# Reading a nanobody's interface with ComGD

The target, competence protein ComGD from Carnobacteriaceae: MIITFLFVIGIQFQKSALQDMTCQLFFEAFQEKLLYAQHQSIVTHQDSIVTVNMKTHEVYTNLALDKSLKVPRVLSGMTHAYCFSKDTGTLKRYDTFTSYTETYTYILHVQFGRGVCYLEKIKRY

The starting binder, a nanobody: QVQLQESGGGLVQAGGSLRLSCAVSGIIIEDYPMYWYRQAPGKQRELVAIIVDDDNTLYADSAKGRFTISRDNTKNTVYLQMDNLKPEDTAVYYCNAYRPGDGYWGQGTQVTVSS

The two are predicted to dock like this:
Amino acid sequence: MIITFLFVIGIQFQKSALQDMTCQLFFEAFQEKLLYAQHQSIVTHQDSIVTVNMKTHEVYTNLALDKSLKVPRVLSGMTHAYCFSKDTGTLKRYDTFTSYTETYTYILHVQFGRGVCYLEKIKRY
Amino acid sequence: QVQLQESGGGLVQAGGSLRLSCAVSGIIIEDYPMYWYRQAPGKQRELVAIIVDDDNTLYADSAKGRFTISRDNTKNTVYLQMDNLKPEDTAVYYCNAYRPGDGYWGQGTQVTVSS
Repeated sequence: MIITFLFVIGIQFQKSALQDMTCQLFFEAFQEKLLYAQHQSIVTHQDSIVTVNMKTHEVYTNLALDKSLKVPRVLSGMTHAYCFSKDTGTLKRYDTFTSYTETYTYILHVQFGRGVCYLEKIKRY
Repeated sequence: QVQLQESGGGLVQAGGSLRLSCAVSGIIIEDYPMYWYRQAPGKQRELVAIIVDDDNTLYADSAKGRFTISRDNTKNTVYLQMDNLKPEDTAVYYCNAYRPGDGYWGQGTQVTVSS
């Protein structure tokens, strides 16, 4: 009984760690898509829009030939959009994207400047 | 069948106001980011405003402070309130719903602002 209990706890810990890794890889890919859209707004002279659609679990842009990025199913949150101004690449509104699993809250801080996005991870209880 | 139908355009003097409506059928607007675009003669179609949620709106620089996007989910309708109109706002205004695999456009409504 005690050995079975410890084994089940070990399985749950490994599952939670795998979920966290999957989410962090997603946020890295999301950051790359944001930087790509910012660059495209400068070089194409058109506003670029990145949408994280939490109804369909997709991240996509208004850019031609864009390939959507899948949002991990374990993440919950509200749909959000980012718009980069033509020519300047300026983010029209600074904002955060907050999403969560059973274990963590993930706050993506989207900052204008050196193209830095910052992911904050907060343990949930 | 999905249909987006814009209305509320017309001729207005500079400094005036118009309210555009986009009545939507065949989809639920809560499930789609909703957009207003405009296209003036000889120009590319350009973004005016986005609504992804009641609290989450974005505007083109030319529209910021003068235009307001909103929606009424019970009427399945998107609005664009345009205040302090200028001759450079003259264009055909289009309502748009987009997500991968599902993109829909309205026919457009003409807005003409005289000096």

The site spans target strands carrying Ile49, Tyr60 and Ala81, and loops carrying Lys55, Lys86, Lys92 and Arg93. Every structure and binding effect here is computed, not measured. Numbering is sequential along each chain, without an antibody scheme. Mutations are always in the binder, and the template is the best design so far.

## 1. Positions 35, 57 and 58

Tyr35 rests on target Ile49, Thr57 makes a backbone hydrogen bond with target Arg93, and Leu58 lies against target Ala81, Tyr82 and Arg93. What do p.Tyr35Arg, p.Thr57His and p.Leu58Ala do to the complex's predicted strength?

They weaken it greatly, leaving no reliable pose. Lost hydrophobic packing may be responsible, but the mutations cannot be separated.

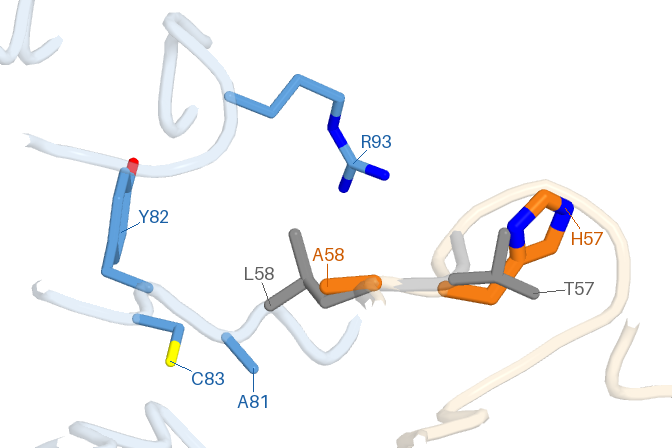
Binder p.Leu58Ala and p.Thr57His, overlaid on the template's pose near target Ala81, Tyr82 and Arg93, with old side chains gray, new ones orange and target residues blue. Dashes in these pictures mark polar contacts in a single prediction; the description keeps to bonds found in a majority of the models.

## 2. Position 100

Pro100, in CDR3, sits against target Glu58 and Tyr60. Should p.Pro100Lys raise or lower predicted binding?

Lower it, sharply. The mutant cannot be placed with confidence, despite the nearby acid. Proline's rigidity may help this template.

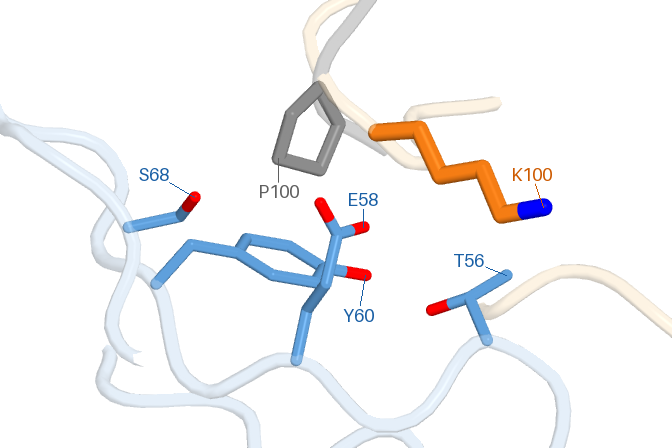
Binder p.Pro100Lys, overlaid on the template's pose near target Glu58 and Tyr60.

## 3. Positions 50 and 98

Ile50 touches target Ile49, while Tyr98 leans on target Tyr60 and shares a backbone hydrogen bond with it. Are p.Ile50Pro and p.Tyr98Phe harmful or helpful?

Very harmful, by prediction, and the pose becomes uncertain. Phenylalanine keeps the ring, so strand distortion by proline is the likelier suspect.

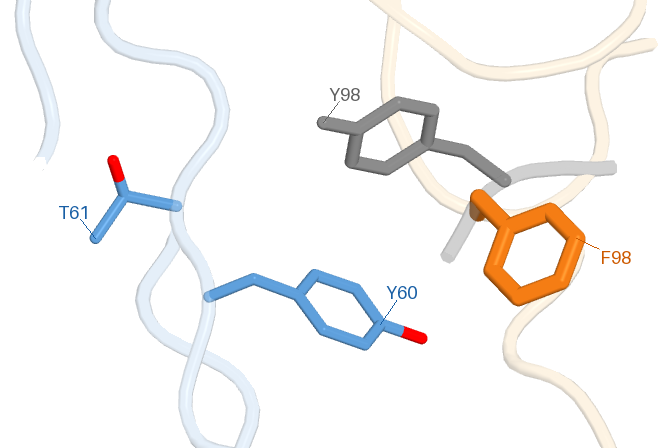
Binder p.Tyr98Phe beside target Tyr60 and Thr61.

## 4. Positions 57 and 103

Thr57 has its backbone bond with target Arg93; Gly103 has no steady partner. Could p.Thr57Lys and p.Gly103Ala tighten the hold?

Yes, the modelled hold is tighter, and both enter the template. Lys57 keeps the bond and Ala103 stays clear. Elsewhere, CDR1 residues Asp31, Tyr32 and Pro33 engage target Asn53, Thr56 and Thr51 respectively, while Leu47 and Ile50 ease off target Ile49 and Asn56 releases target His80. A shifted seating may explain the gain.

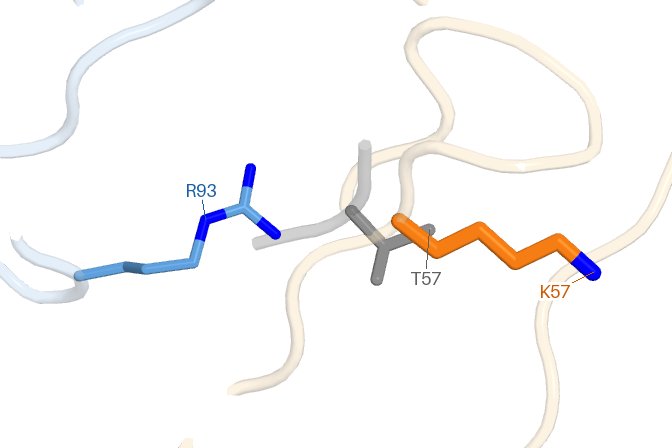
Binder p.Thr57Lys beside target Arg93.

## 5. Position 100

Pro100 now touches target Glu58, Tyr60 and Ser68. Would skipping p.Pro100Arg mean missing a better binder?

No, predicted binding falls steeply, with no dependable pose. As with lysine, positive charge apparently cannot replace proline's packing in this setting.

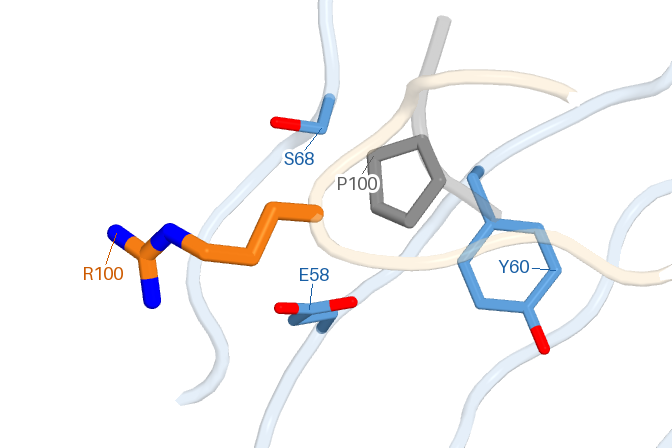
Binder p.Pro100Arg near target Glu58, Tyr60 and Ser68.

## 6. Positions 31, 32 and 99

Asp31 forms a salt bridge with target Lys55 and a backbone bond with target Asn53. Tyr32 meets target Thr56, and Arg99 grazes target Tyr60. What do p.Asp31Ile, p.Tyr32Phe and p.Arg99Gly do to the complex?

They are predicted to weaken it greatly. Ile31 keeps the backbone bond but merely rests against the lysine, Phe32 makes only glancing contact, and Gly99 remains marginal. The missing charge pair is one plausible cause.

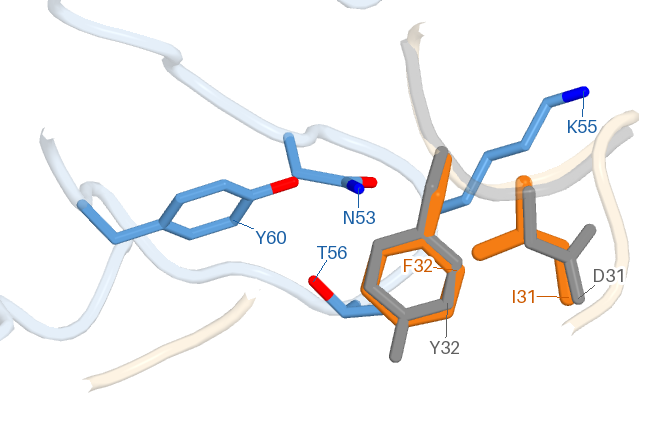
Binder p.Asp31Ile and p.Tyr32Phe near target Asn53, Lys55, Thr56 and Tyr60.

## 7. Positions 50, 53 and 58

Ile50 brushes target Ile49 and Cys83, Asp53 brushes target Met78, and Leu58 presses on target Lys92 and Arg93. Should p.Ile50Phe, p.Asp53Leu and p.Leu58Ser raise or lower binding?

The prediction is far lower, without a trustworthy pose. Phenylalanine may crowd the interface, or serine may leave a gap.

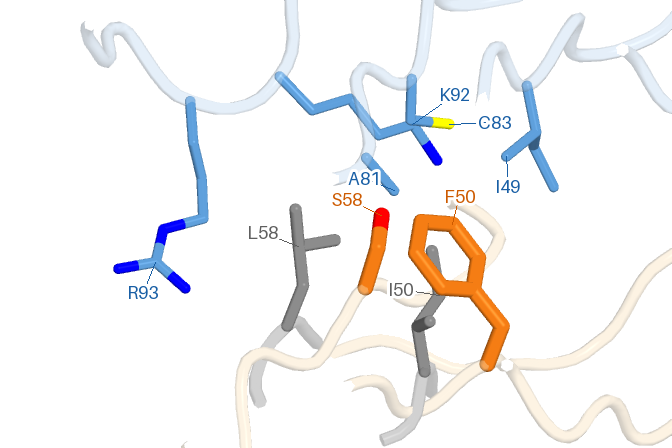
Binder p.Ile50Phe and p.Leu58Ser near target Ile49, Ala81, Cys83, Lys92 and Arg93.

## 8. Positions 52 and 58

Val52 contacts target Thr79, and Leu58 contacts target Lys92 and Arg93. Are p.Val52Asn and p.Leu58His harmful or helpful?

Severely harmful in the model, which finds no convincing placement. Both put polar groups where hydrocarbon sat, probably a poor exchange.

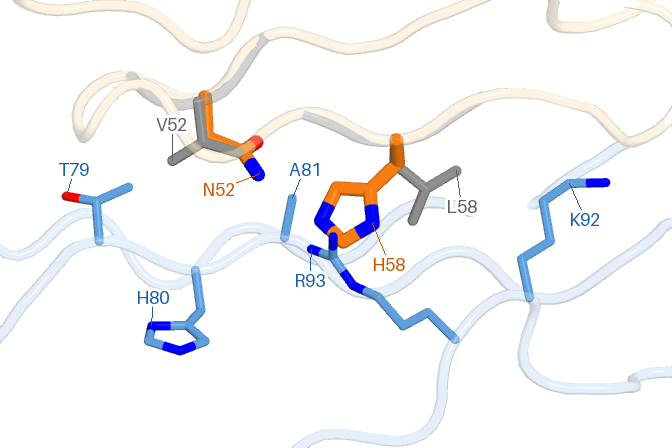
Binder p.Leu58His and p.Val52Asn, overlaid on the template's pose near target Thr79, Ala81, Lys92 and Arg93.

## 9. Positions 32 and 98

Tyr32 rests on target Thr56, and Tyr98 on target Tyr60 and Asn62. Could p.Tyr32His and p.Tyr98Pro tighten the hold?

No, the predicted hold is looser. Both new residues only skim the target, and Pro100 leaves target Glu58. Tyr37 gains a hydrogen bond to target Asn62, which apparently cannot offset the lost aromatic packing.

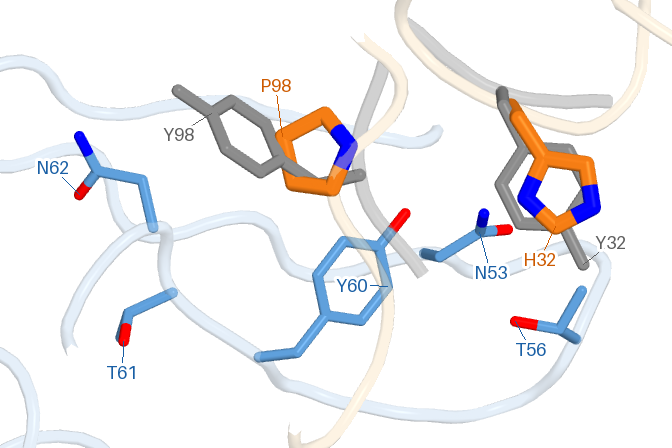
Binder p.Tyr32His and p.Tyr98Pro near target Thr56, Tyr60 and Asn62.

## 10. Position 58

Leu58 lies along target Lys92 and Arg93. Would passing over p.Leu58Ile cost us a better binder?

No, predicted binding is about the same, so the template stands. Ile58 keeps those partners and adds target Ala81. Either branched hydrocarbon seems to suit the long, greasy stems of lysine and arginine.

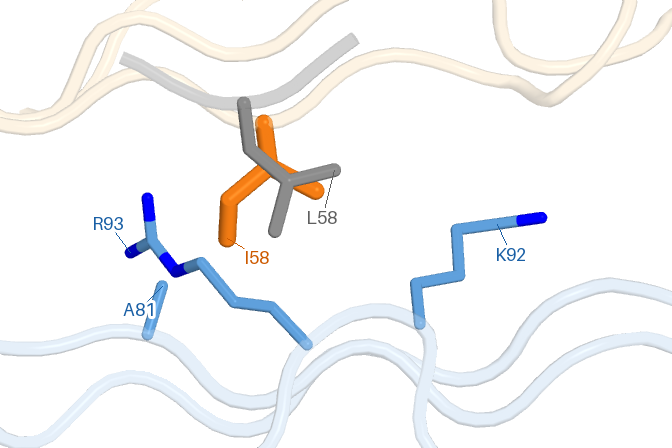
Binder p.Leu58Ile near target Ala81, Lys92 and Arg93.

## 11. Positions 56, 58 and 100

Asn56 hydrogen-bonds to target Arg93, Leu58 touches target Lys92 and Arg93, and Pro100 touches target Glu58, Tyr60 and Ser68. What do p.Asn56Asp, p.Leu58Ile and p.Pro100Arg do together?

They strengthen the predicted complex, and all three join the template. Asp56 forms a salt bridge with target Arg93, Ile58 adds target Ala81, and Arg100 hardly reaches target Glu58. Lys57 loses its backbone bond, while framework Glu46 pairs with target Lys86.

Alone, the isoleucine is neutral and the arginine damaging, so the aspartate is the likeliest source of the gain, though it is not isolated here. The contacts do not explain why Arg100 is now tolerated.

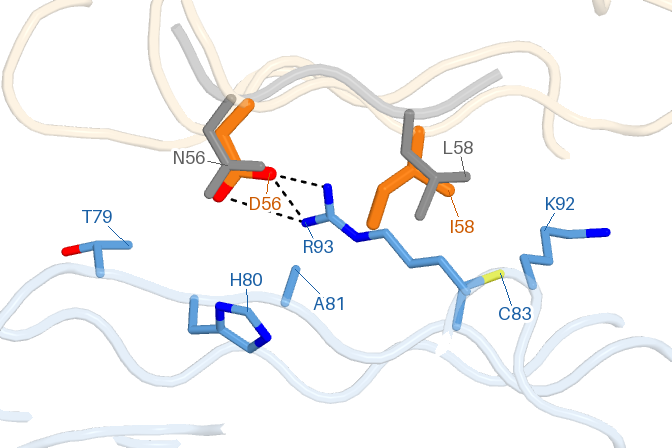
Binder p.Leu58Ile and p.Asn56Asp near target Ala81, Lys92 and Arg93.

## 12. Positions 31 and 35

Asp31 pairs with target Lys55; Tyr35 touches target Ile49 and hydrogen-bonds to target Thr51. Should p.Asp31Leu and p.Tyr35Phe raise or lower predicted binding?

Lower it, by a lot. Packing survives, but the salt bridge and the hydroxyl's bond vanish, and binder Arg71 now sits near the like-charged target Lys55. Shape alone seems insufficient here.

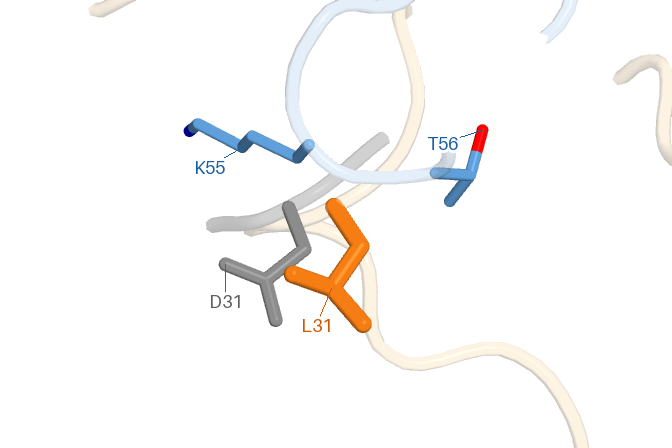
Binder p.Asp31Leu near target Lys55 and Thr56.

## 13. Positions 33 and 56

Pro33 nestles against target Thr51 and Thr79, and Asp56 pairs with target Arg93. Are p.Pro33Ile and p.Asp56Gln harmful or helpful?

Very harmful, the model says, and no clear pose emerges. Either a reshaped CDR1 or the lost charge could be responsible.

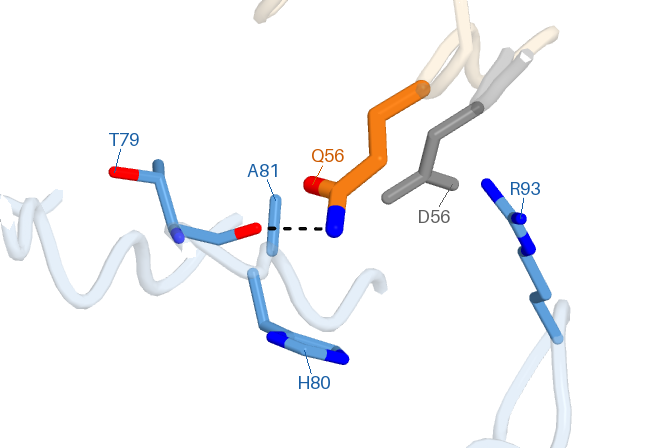
Binder p.Asp56Gln near target Thr79, His80 and Arg93.

## 14. Positions 56 and 98

Asp56 holds target Arg93, while Tyr98 covers target Tyr60, Thr61 and Asn62. Could p.Asp56Asn and p.Tyr98Ile tighten the hold?

No, it is predicted to be much looser. Asn56 reduces the salt bridge to a hydrogen bond, and Ile98 misses target Thr61. Lys57 regains its backbone bond, apparently too little compensation.

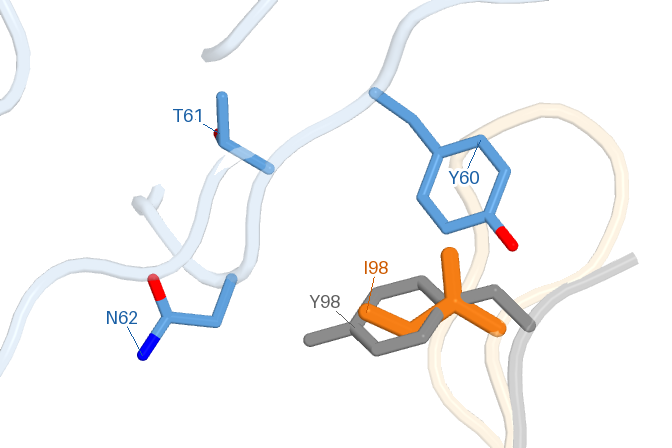
Binder p.Tyr98Ile near target Tyr60, Thr61 and Asn62.

## 15. Position 98

Tyr98 spans target Tyr60, Thr61 and Asn62. Would leaving out p.Tyr98Ile on its own mean missing a better binder?

No, predicted binding declines. Ile98 again misses target Thr61, suggesting that a broad ring fits better. The drop is smaller than in the previous mutant, which differs only at position 56, so Asp56 appears to contribute in its own right.

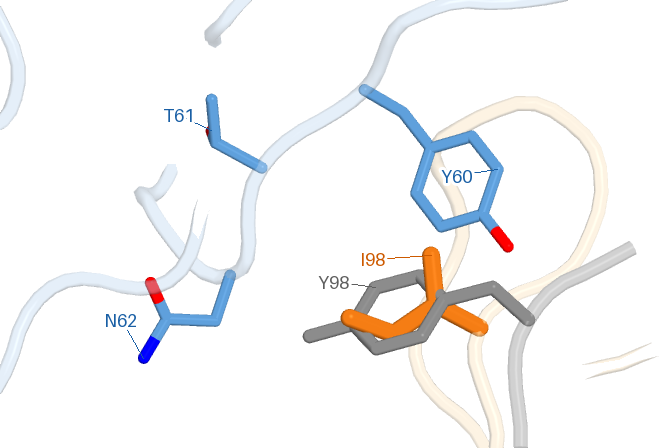
Binder p.Tyr98Ile beside target Tyr60, Thr61 and Asn62.

## 16. Position 30

Glu30 makes a backbone hydrogen bond with target Lys55. What does p.Glu30Gln do to predicted strength?

Nothing notable, and it is not kept. Gln30 preserves the bond, which presumably needs no side-chain charge.

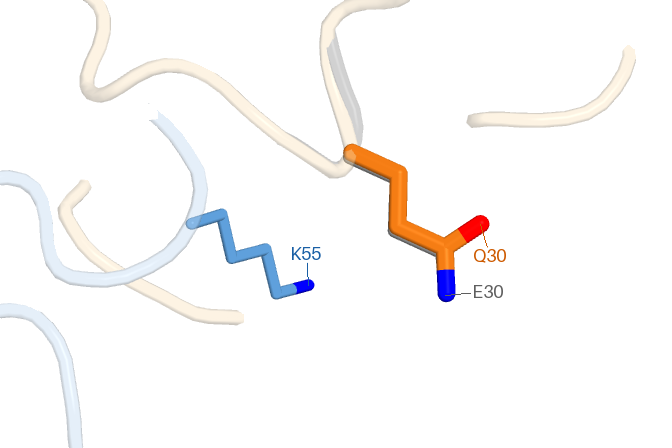
Binder p.Glu30Gln beside target Lys55.

## 17. Position 59

Tyr59 scarcely reaches target Lys92. Should p.Tyr59Trp raise or lower binding?

Neither; the prediction hardly moves, and the template stays. Trp59 is equally peripheral, so its larger ring probably has nothing to grip.

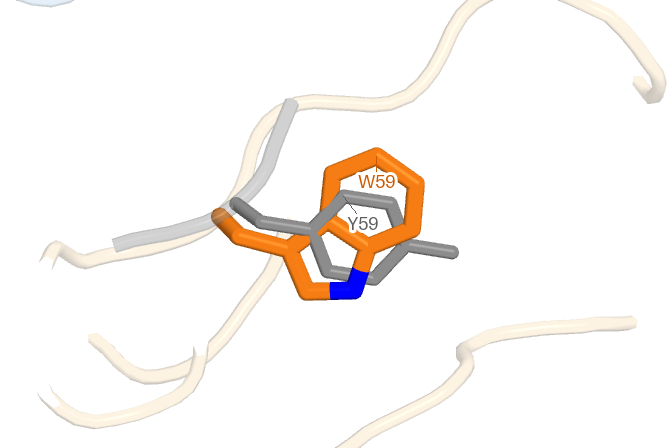
Binder p.Tyr59Trp, with no target residue close enough to draw.

## 18. Position 56

Asp56 forms its salt bridge with target Arg93. Is p.Asp56Arg harmful or helpful?

Strongly harmful, by prediction, with no credible pose. Reversing the charge probably turns attraction into repulsion, and adds bulk too.

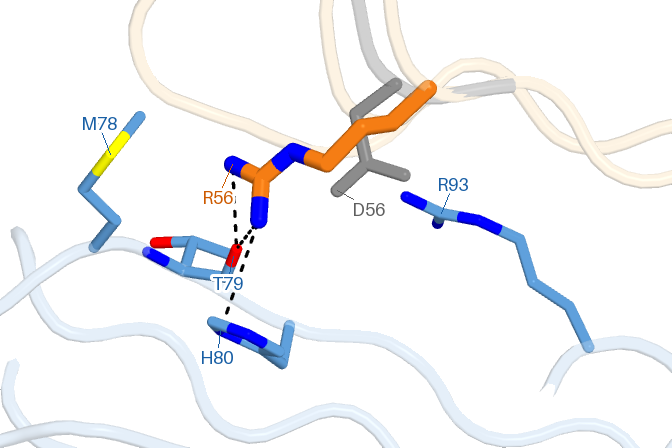
Binder p.Asp56Arg near target Thr79, His80 and Arg93.

## 19. Position 32

Tyr32 sits against target Thr56. Could p.Tyr32His alone tighten the hold?

Yes, the predicted hold is tighter, and the mutation is kept. His32 retains that contact while Tyr98 lets go of target Asn62, which does not explain the gain. The result casts suspicion on p.Tyr98Pro in mutant 9, although the template differs.

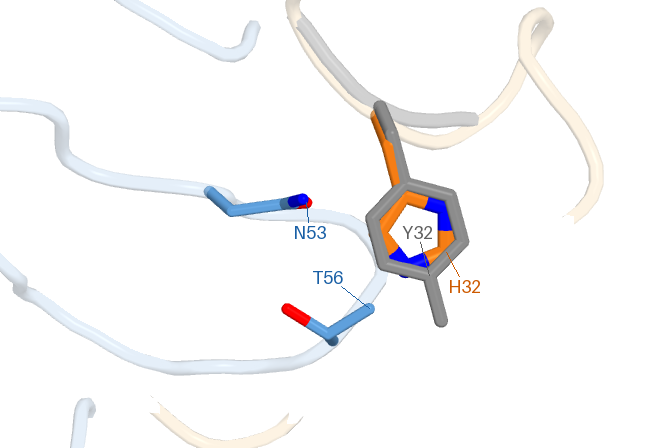
Binder p.Tyr32His near target Asn53 and Thr56.

## The resulting design

Mutant 19 is the best overall: QVQLQESGGGLVQAGGSLRLSCAVSGIIIEDHPMYWYRQAPGKQRELVAIIVDDDDKIYADSAKGRFTISRDNTKNTVYLQMDNLKPEDTAVYYCNAYRRGDAYWGQGTQVTVSS

It carries p.Tyr32His, p.Asn56Asp, p.Thr57Lys, p.Leu58Ile, p.Pro100Arg and p.Gly103Ala. It is predicted to bind far better than the starting nanobody, with a confidently modelled interface.

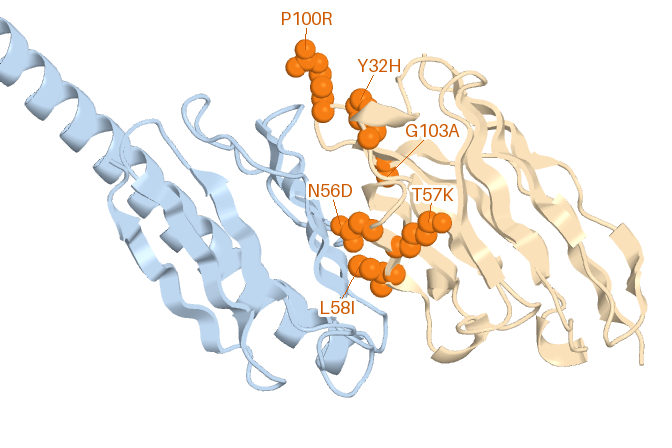
The final complex, with the target pale blue, the binder pale orange and side chains that differ from the start as orange spheres.

## What does ComGD want from a binder?

The predictions favor acids facing the target's basic loops: binder Asp56 for Arg93 and, with less direct evidence, Asp31 for Lys55 and Glu46 for Lys86. They favor leucine or isoleucine at binder position 58, Tyr98 against target Tyr60, and histidine over tyrosine at 32.

The modelled interface also rests on binder Tyr35, Leu47 and Ile50 around target Ile49, and on Pro33 and Val52 against target Thr79, though none is tested alone. Binder positions 30 and 59 accept conservative changes.

The predictions argue against neutralizing or reversing the charge at 56, removing the ring at 98 and, more tentatively, placing small or polar residues at 58. A basic residue at 100 is tolerated only alongside other changes, so each mutation needs judging in its own template.